The target is the DSP-PTPase phosphatase fused to NAD+ Kinase domain-containing protein from a Gemmatimonadota bacterium, possibly just one domain of it.

Target sequence: MSLLESIQGATNAALPLPWLATAGQPSAEMFTAAKASGVTAVIDLRDPMEPRSFDEAATLAELGIEYVNIPVNSGALSTELLERILAAVRAHADTPTILHCASANRVGGALIPYFIIDKGMDEQAAIDAAMAVGLRSAELMEWGLAYARAHG

Starting minibinder sequence: MIIKIKMKDIIKILKNEDMSKFKDYSEEDQKKIMANLRYKYHQYRYEHGPIPEDNTDEVTVDVN

Backbone model:
């Protein structure tokens, strides 16, 4: 079972890079499949106060998968927050990783600077890739673009 | 806020960075309007492909 197949069915499931699967909220069963597919890390951009149907940290701990929670809220989109997300993505580069939030919207915004800075994509290509991931917010798009323009 | 606007006018605003149409809004609101016009342009392009500068399609832009 491929990395993408393990989370197929989660909102906006996509594979923007061979090692990086992105989606909205995966189920506990999908995380079991992801472990079997070789996933070693999950980066969760949800705020702790968002509704939760299961204890994701406990589920991943039982599977031996590293769990990183970096909360993203539209009212608190800072440069420092984006740097934390990029550092986490970079730390897991080339190892099977899932990056998710509720619907992949925040994931899409956060990946814009990764696509531009780390992968060398031009802005149009990076925005298209982010929309394929699930970006649908002007604020999140501007957040990612502003960072890339200032640090690229 | 809801703005109805033609794609050609969005393209012109973005190309020239000319917010004169929205000069009576606060500086913060002008930034939000510009961000949402830019987003709508890219969303439209993603869905429909390259956009001619004379495109007369009217779109709705929700500026929240």
């Amino acid at each position: 079972m491929s990395l993408l197949e393990s989370i197929q069915g989660a909102t906006n499931a996509a594979l923007p890079l061979p090692w990086l699967a992105t989606a909205g909220q995966p189920s506990a069963e999908m995380f079991t499949a992801a472990k079997a597919s070789g996933v070693t890390a999950v980066i969760d951009l949800r705020d702790p106060m968002e509704p939760r149907s299961f204890d994701e940290a406990a589920t991943l701990a039982e599977l031996g998968i590293e769990y990183v929670n970096i909360p993203v809220n539209s009212g608190a989109l800072s440069t420092e927050l984006l740097e934390r997300i990029l550092a986490a993505v970079r730390a897991h580069a080339d190892t099977p990783t899932i990056l998710h939030c509720a619907s992949a919207n925040r994931v899409g915004g956060a990946l814009i600077p990764y696509f531009i800075i780390d992968k060398g994509m031009d802005e149009q290509a990076a925005i298209d890739a982010a929309m394929a991931v699930g970006l649908r917010s002007a604020e999140l798009m501007e957040w990612g673009l502003a960072y890339a323009r200032a640090h690229g | 806020m809801i703005i109805k606007i033609k794609m050609k006018d969005i393209i012109k605003i973005l190309k020239n960075e000319d917010m004169s149409k929205f000069k009576d809004y606060s500086e913060e609101d002008q930034k939000k309007i510009m961000a949402n016009l830019r987003y709508k342009y890219h969303q439209y392009r993603y869905e429909h492909g390259p956009i001619p500068e004379d495109n007369t399609d009217e779109v709705t832009v929700d500026v929240n």

All the structures and binding outcomes that follow are computed predictions, not measurements.

Problem: What do R38K and Y39L, both in the binder's second helix, do to the starting design?

Solution: Predicted binding is stronger. Lys38 keeps the arginine's salt bridge to the target's Glu142, though not its contact with Met141. Leu39 gives up the tyrosine's hydrogen bond to the target's Arg136 backbone but still rests against Arg136, Ser137, Ala138 and Met141. The target's Met131, which the tyrosine also reached, now meets the binder's Gln43. A compact hydrophobic residue may fit position 39 better, but neither substitution can be credited alone. This candidate becomes the parent, the design that new candidates are built on and compared with.

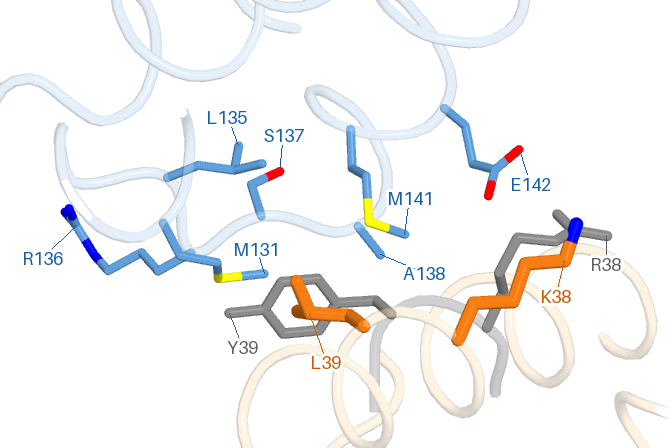
R38K and Y39L near the target's Arg136, Met141 and Glu142, with old side chains gray, new ones orange and target residues blue. The close-ups each come from a single predicted structure, whose polar contacts are dashed; the text counts only contacts that most of the models share.

Problem: How does the parent respond to L39E together with Q43E?

Solution: Predicted binding is far weaker, and the candidate cannot be placed reliably on the target. In the parent, Leu39 and Gln43 cover a patch that includes the target's Met131, Ala138 and Met141. Burying carboxylates against such nonpolar side chains is probably costly, though either substitution could be responsible.

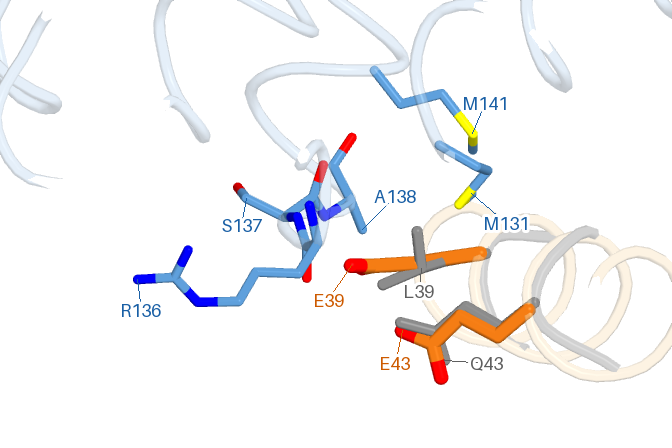
L39E and Q43E laid onto the parent's pose, beside the target's Met131, Ala138 and Met141.

Problem: What happens with R45L, further along the same binder helix?

Solution: The prediction is for much weaker binding. Leucine still touches the target's Gln124, as arginine did, but the binder's His42 loses its hydrogen bond to that residue. Contact alone is evidently not enough, and this polar spot may need arginine's reach and charged tip.

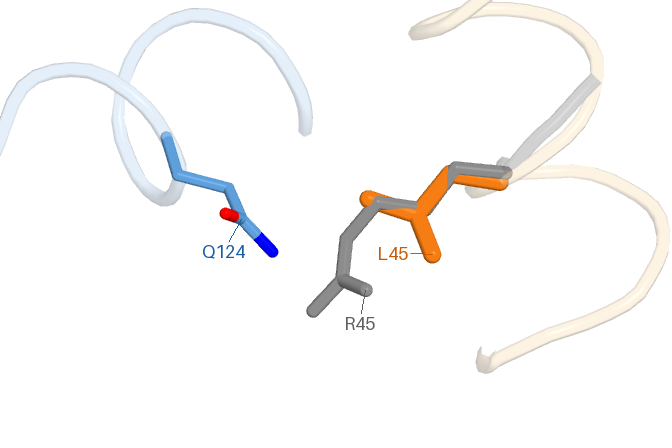
R45L next to the target's Gln124.

Problem: What is the effect of K38A on the binder?

Solution: Binding is predicted to be far weaker, with no dependable bound arrangement. The parent's Lys38 pairs with the target's Glu142. Alanine removes both the positive charge and the long carbon chain, and either loss might matter.

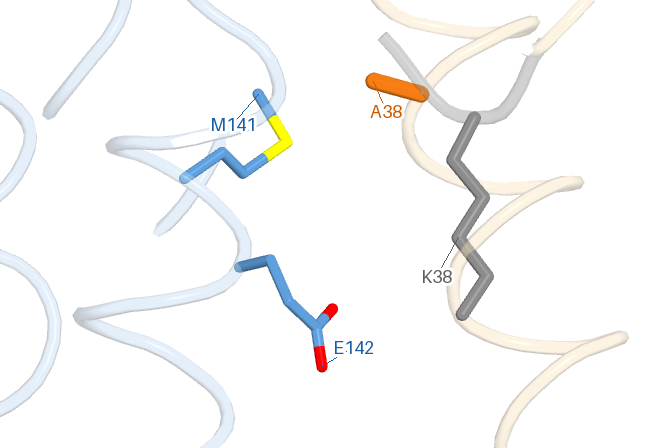
K38A with the target's Met141 and Glu142.

Problem: How does Q43W, a large aromatic in place of a binder glutamine, fare?

Solution: Predicted binding is weaker. Tryptophan lies against the target's Met131, just as glutamine did, and its extra bulk finds no new partner. The binder's Arg45 gains a salt bridge to the target's Asp128, so the contacts do not explain the decline.

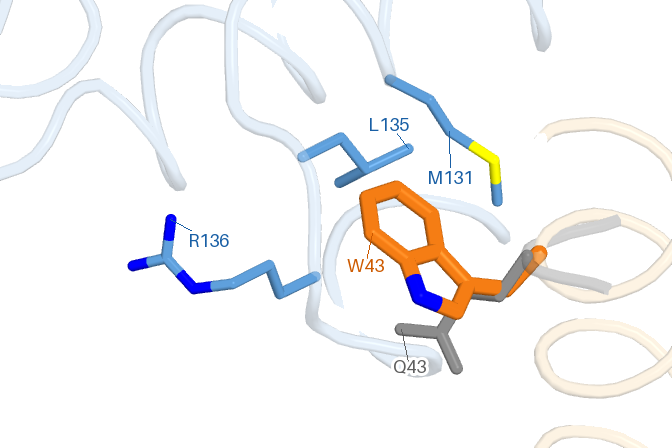
Q43W near the target's Met131, Leu135 and Arg136.

Problem: What comes of combining H42M and R45A in the binder?

Solution: This candidate has far weaker predicted binding and no trustworthy placement. In the parent, His42 hydrogen-bonds to the target's Gln124 and touches Ile127, while Arg45 also leans on Gln124. Removing both polar side chains may leave this end of the helix unanchored, although their separate effects are unknown.

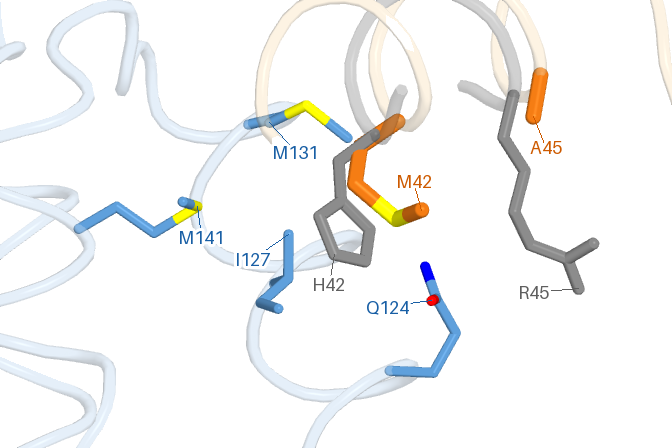
H42M and R45A beside the target's Gln124, Ile127 and Met131.

Problem: What does K38Q, a neutral polar residue at binder position 38, do?

Solution: Predicted binding becomes much weaker. Gln38 only grazes the target's Met141 and Glu142, and the salt bridge is gone. Removing a positive charge from near the target's Arg149 evidently does not compensate. Together with the alanine result, this suggests a preference for a long, basic side chain.

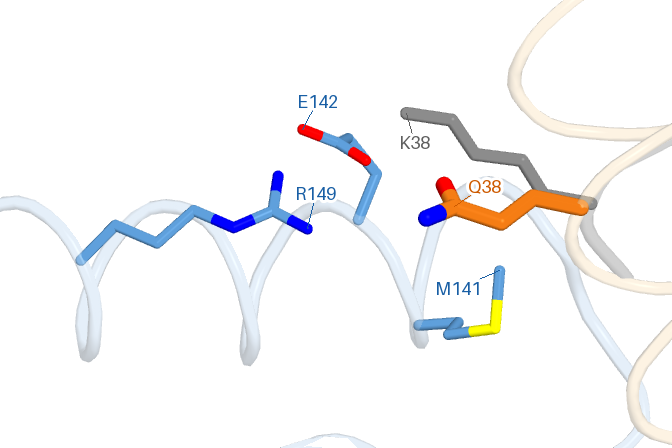
K38Q among the target's Met141, Glu142 and Arg149.

Problem: How does the binder take L39A paired with R45K?

Solution: Far weaker binding is predicted, and the complex has no convincing geometry. Alanine is likely too small to fill Leu39's place against the target's Ala138 and Met141. Lysine keeps Arg45's charge but has fewer ways to hydrogen-bond near the target's Gln124. The pair does not reveal which change matters more.

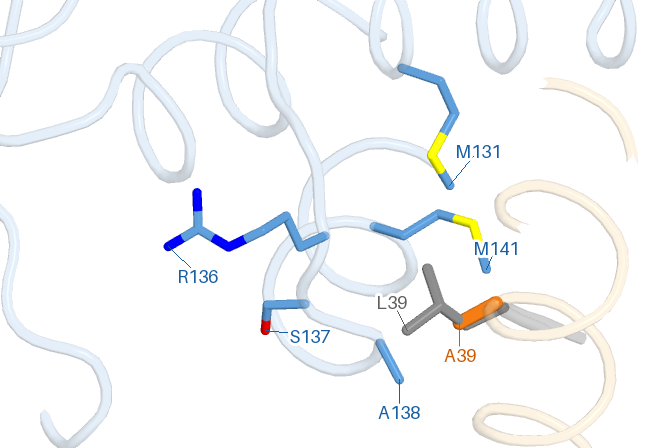
L39A with the target's Arg136, Ser137, Ala138 and Met141.

Problem: What follows from Y46W, exchanging one binder aromatic for another?

Solution: Predicted binding is weaker than the parent's. Tryptophan meets the same target residues as tyrosine, Met131 and Ala132, and the binder's Arg45 picks up a salt bridge to Asp128. Nothing in these contacts accounts for the drop, though the larger ring may sit less comfortably.

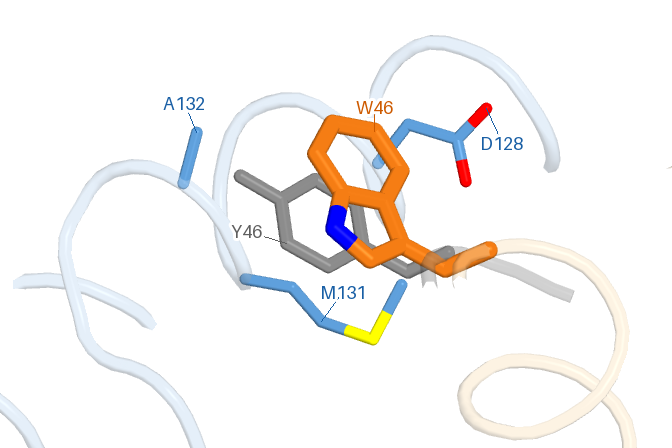
Y46W by the target's Asp128, Met131 and Ala132.

Problem: What does L39Q do to the binder on its own?

Solution: It makes predicted binding far weaker, leaving the binder's position uncertain. Glutamine is close to leucine in size, but it brings a polar amide to the spot beside the target's Ala138 and Met141. This single substitution is good evidence that position 39 favors a hydrophobic side chain.

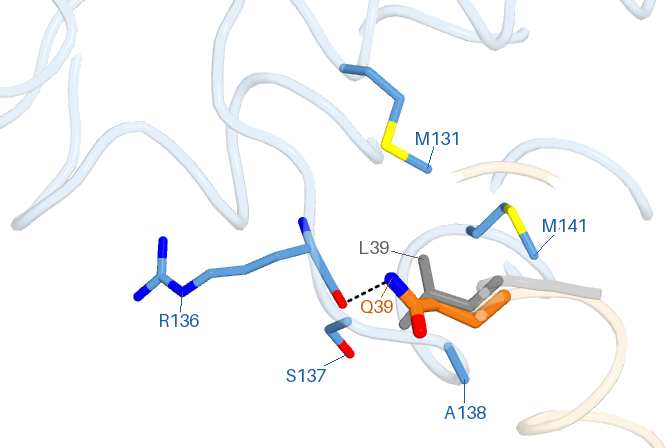
L39Q near the target's Arg136, Ala138 and Met141.

Problem: How does A35L, about a helical turn before the binder's Lys38, work out?

Solution: Predicted binding is essentially unchanged. Leucine touches the target's Glu142, as alanine did. The binder's His42 gains contact with the target's Met141 while Lys38 loses its salt bridge, changes that may offset each other. The parent keeps Ala35.

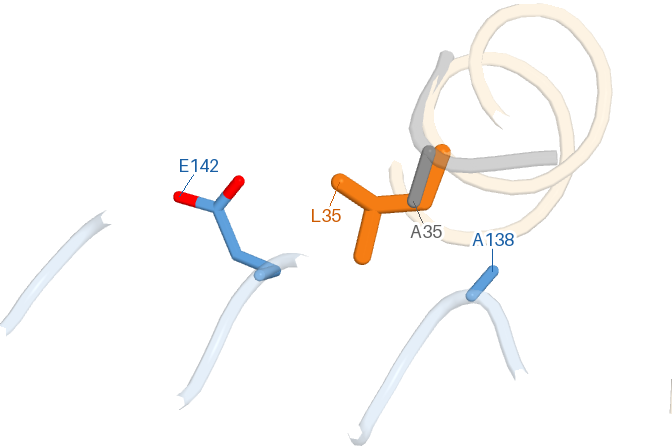
A35L next to the target's Ala138 and Glu142.

Problem: What is the result of H42F, which changes the ring at binder position 42?

Solution: Predicted binding is stronger. Histidine hydrogen-bonded to the target's Gln124 and touched Ile127, whereas phenylalanine spreads across Gln124, Ile127, Asp128 and Met131. The binder's Arg45 also gains a salt bridge to Asp128. Broader nonpolar contact seems to outweigh the loss of both the histidine's hydrogen bond and Lys38's salt bridge to Glu142, so that bridge is not indispensable. This candidate becomes the parent, carrying R38K, Y39L and H42F.

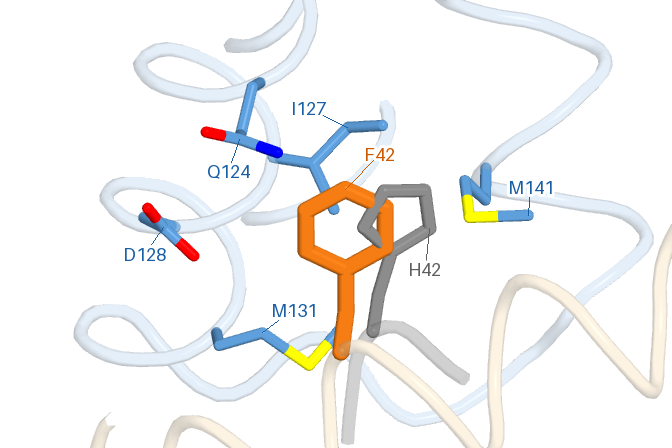
H42F with the target's Gln124, Ile127, Asp128 and Met131.

Problem: What does A35H do to this parent?

Solution: Predicted binding is much weaker, and no reliable complex emerges. The binder's Ala35 sits against the target's Glu142, where a rigid imidazole ring may be hard to accommodate. Size alone is an unlikely explanation, since the previous parent tolerated leucine.

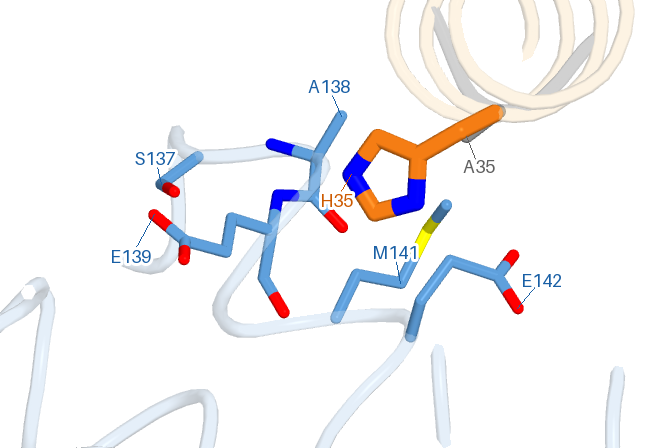
A35H laid onto the parent's pose, near the target's Ala138, Glu139 and Glu142.

Problem: How do L39Q and Q43E fare together, with Phe42 now in the binder?

Solution: The candidate shows far weaker predicted binding and cannot be positioned with confidence. Polar and charged groups replace the side chains that covered the target's Met141 and Met131. L39Q alone had a similar effect on the previous parent, so this says little about Glu43 itself.

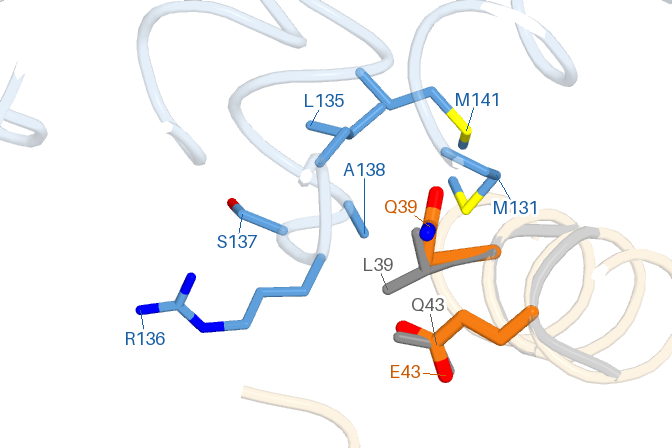
L39Q and Q43E laid onto the parent's pose, beside the target's Met131, Arg136 and Met141.

Problem: What happens when F42I puts an aliphatic side chain at binder position 42?

Solution: Predicted binding is far weaker, with no well-defined docking. Isoleucine is hydrophobic, but it is shorter than phenylalanine and branches close to the backbone, so it probably cannot span the target surface from Gln124 to Met131. Histidine and phenylalanine, both better tolerated here, share a flat ring.

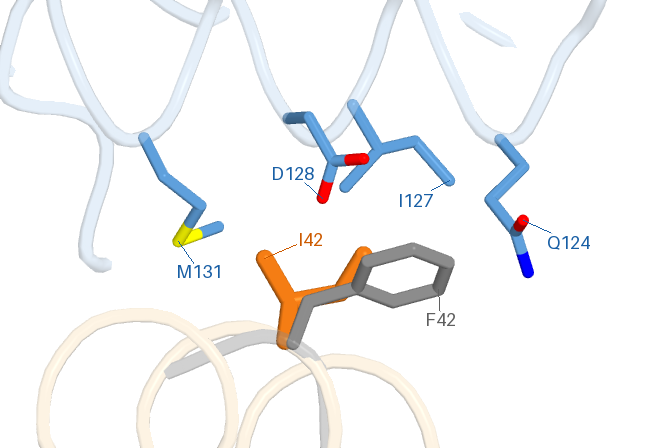
F42I laid onto the parent's pose, with the target's Gln124, Ile127, Asp128 and Met131.

Problem: What does the binder make of A35V?

Solution: Much weaker binding is predicted, and the bound arrangement is uncertain. Valine's branch next to the backbone may crowd the approach to the target's Glu142, and it suits a helix less well than alanine. Leucine branches further out, which could be why it was tolerated.

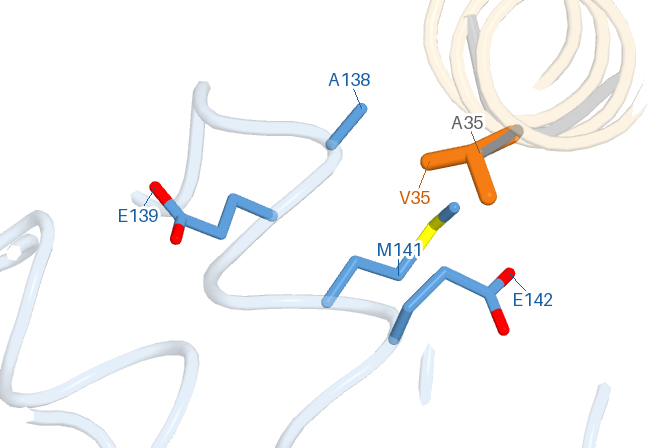
A35V laid onto the parent's pose, near the target's Ala138 and Glu142.

Problem: How does Y46M, a flexible nonpolar chain in place of the binder's tyrosine, perform?

Solution: Predicted binding is weaker. Methionine keeps contact with the target's Met131 but misses Ala132, and the binder's Arg45 loses its hydrogen bond to Gln124. A new contact between the binder's Asn36 and the target's Ala138 apparently does not make up the difference.

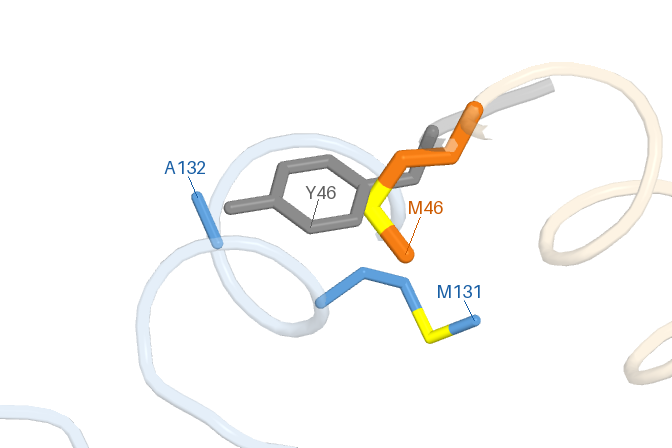
Y46M beside the target's Met131 and Ala132.

Problem: What about Y46R, which brings a positive charge to that binder position?

Solution: The prediction is again for weaker binding. Arginine reaches both Met131 and Ala132 on the target, as tyrosine did, and the binder's Lys38 even recovers its salt bridge to Glu142. The contacts leave this result unexplained, though a flexible, charged chain may cover the nonpolar patch less well.

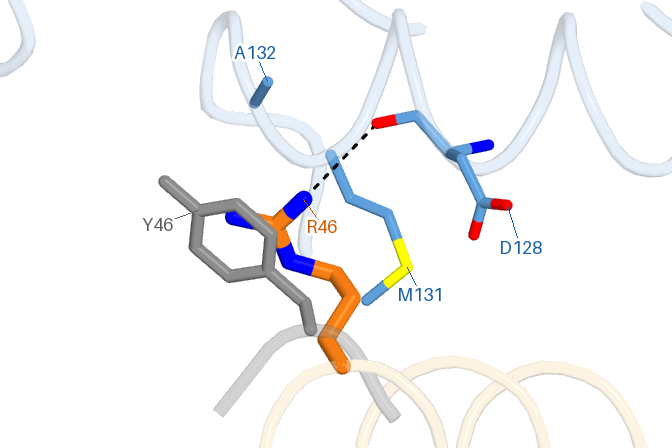
Y46R near the target's Asp128, Met131 and Ala132.

Problem: What do N36S and Y46Q do to the binder in combination?

Solution: Predicted binding is far weaker. Ser36, like the asparagine before it, only brushes the target's Ala138. Gln46 retains contact with the target's Met131 but loses Ala132. The other results at position 46 make the missing tyrosine the likelier cause, but a contribution from N36S cannot be excluded.

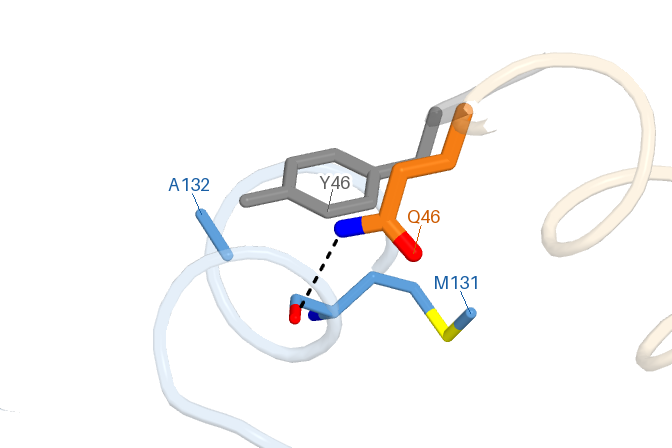
Y46Q with the target's Met131 and Ala132.

The best design overall is the parent carrying R38K, Y39L and H42F. Its modelled interface is confident, and its predicted binding is far stronger than the starting design's.

Final sequence: MIIKIKMKDIIKILKNEDMSKFKDYSEEDQKKIMANLKLKYFQYRYEHGPIPEDNTDEVTVDVN

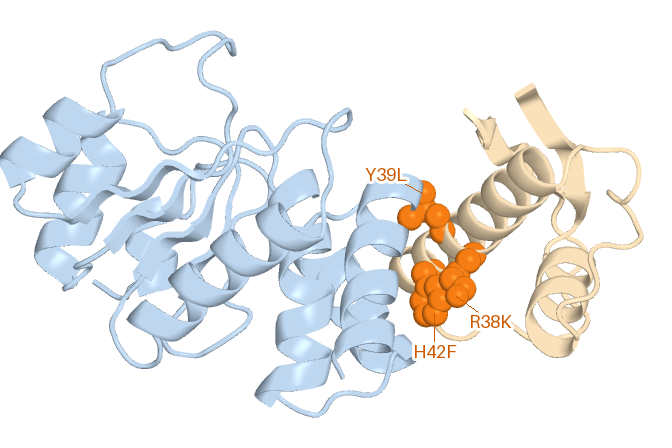
The whole final complex, with the target pale blue, the binder pale orange and the side chains that differ from the start as orange spheres.

For this target, the predictions favor one binder helix laid over the surface from Gln124 to Glu142, with a hydrophobic center. Binder position 39 does best with leucine against the target's Ala138, Met141 and the Arg136–Ser137 loop. Position 42 favors a flat phenylalanine ring over Ile127 and Met131, and position 46 favors tyrosine over Met131 and Ala132. Gln43 adds further cover for Met131.

Long, basic binder residues flank that center. Arg45 hydrogen-bonds to the target's Gln124 and pairs with Asp128. Lys38 rests on the target's Met141 in the final model, and its salt bridge to Glu142 comes and goes between candidates. Alanine is sufficient at position 35, where leucine brings no gain.

The predictions argue against polar residues at binder position 39, branching next to the backbone at 35 or 42, histidine at 35, tryptophan at 43, and shorter neutral side chains at 38 or 45. Every replacement tried for Tyr46 weakens predicted binding, even when a salt bridge appears elsewhere.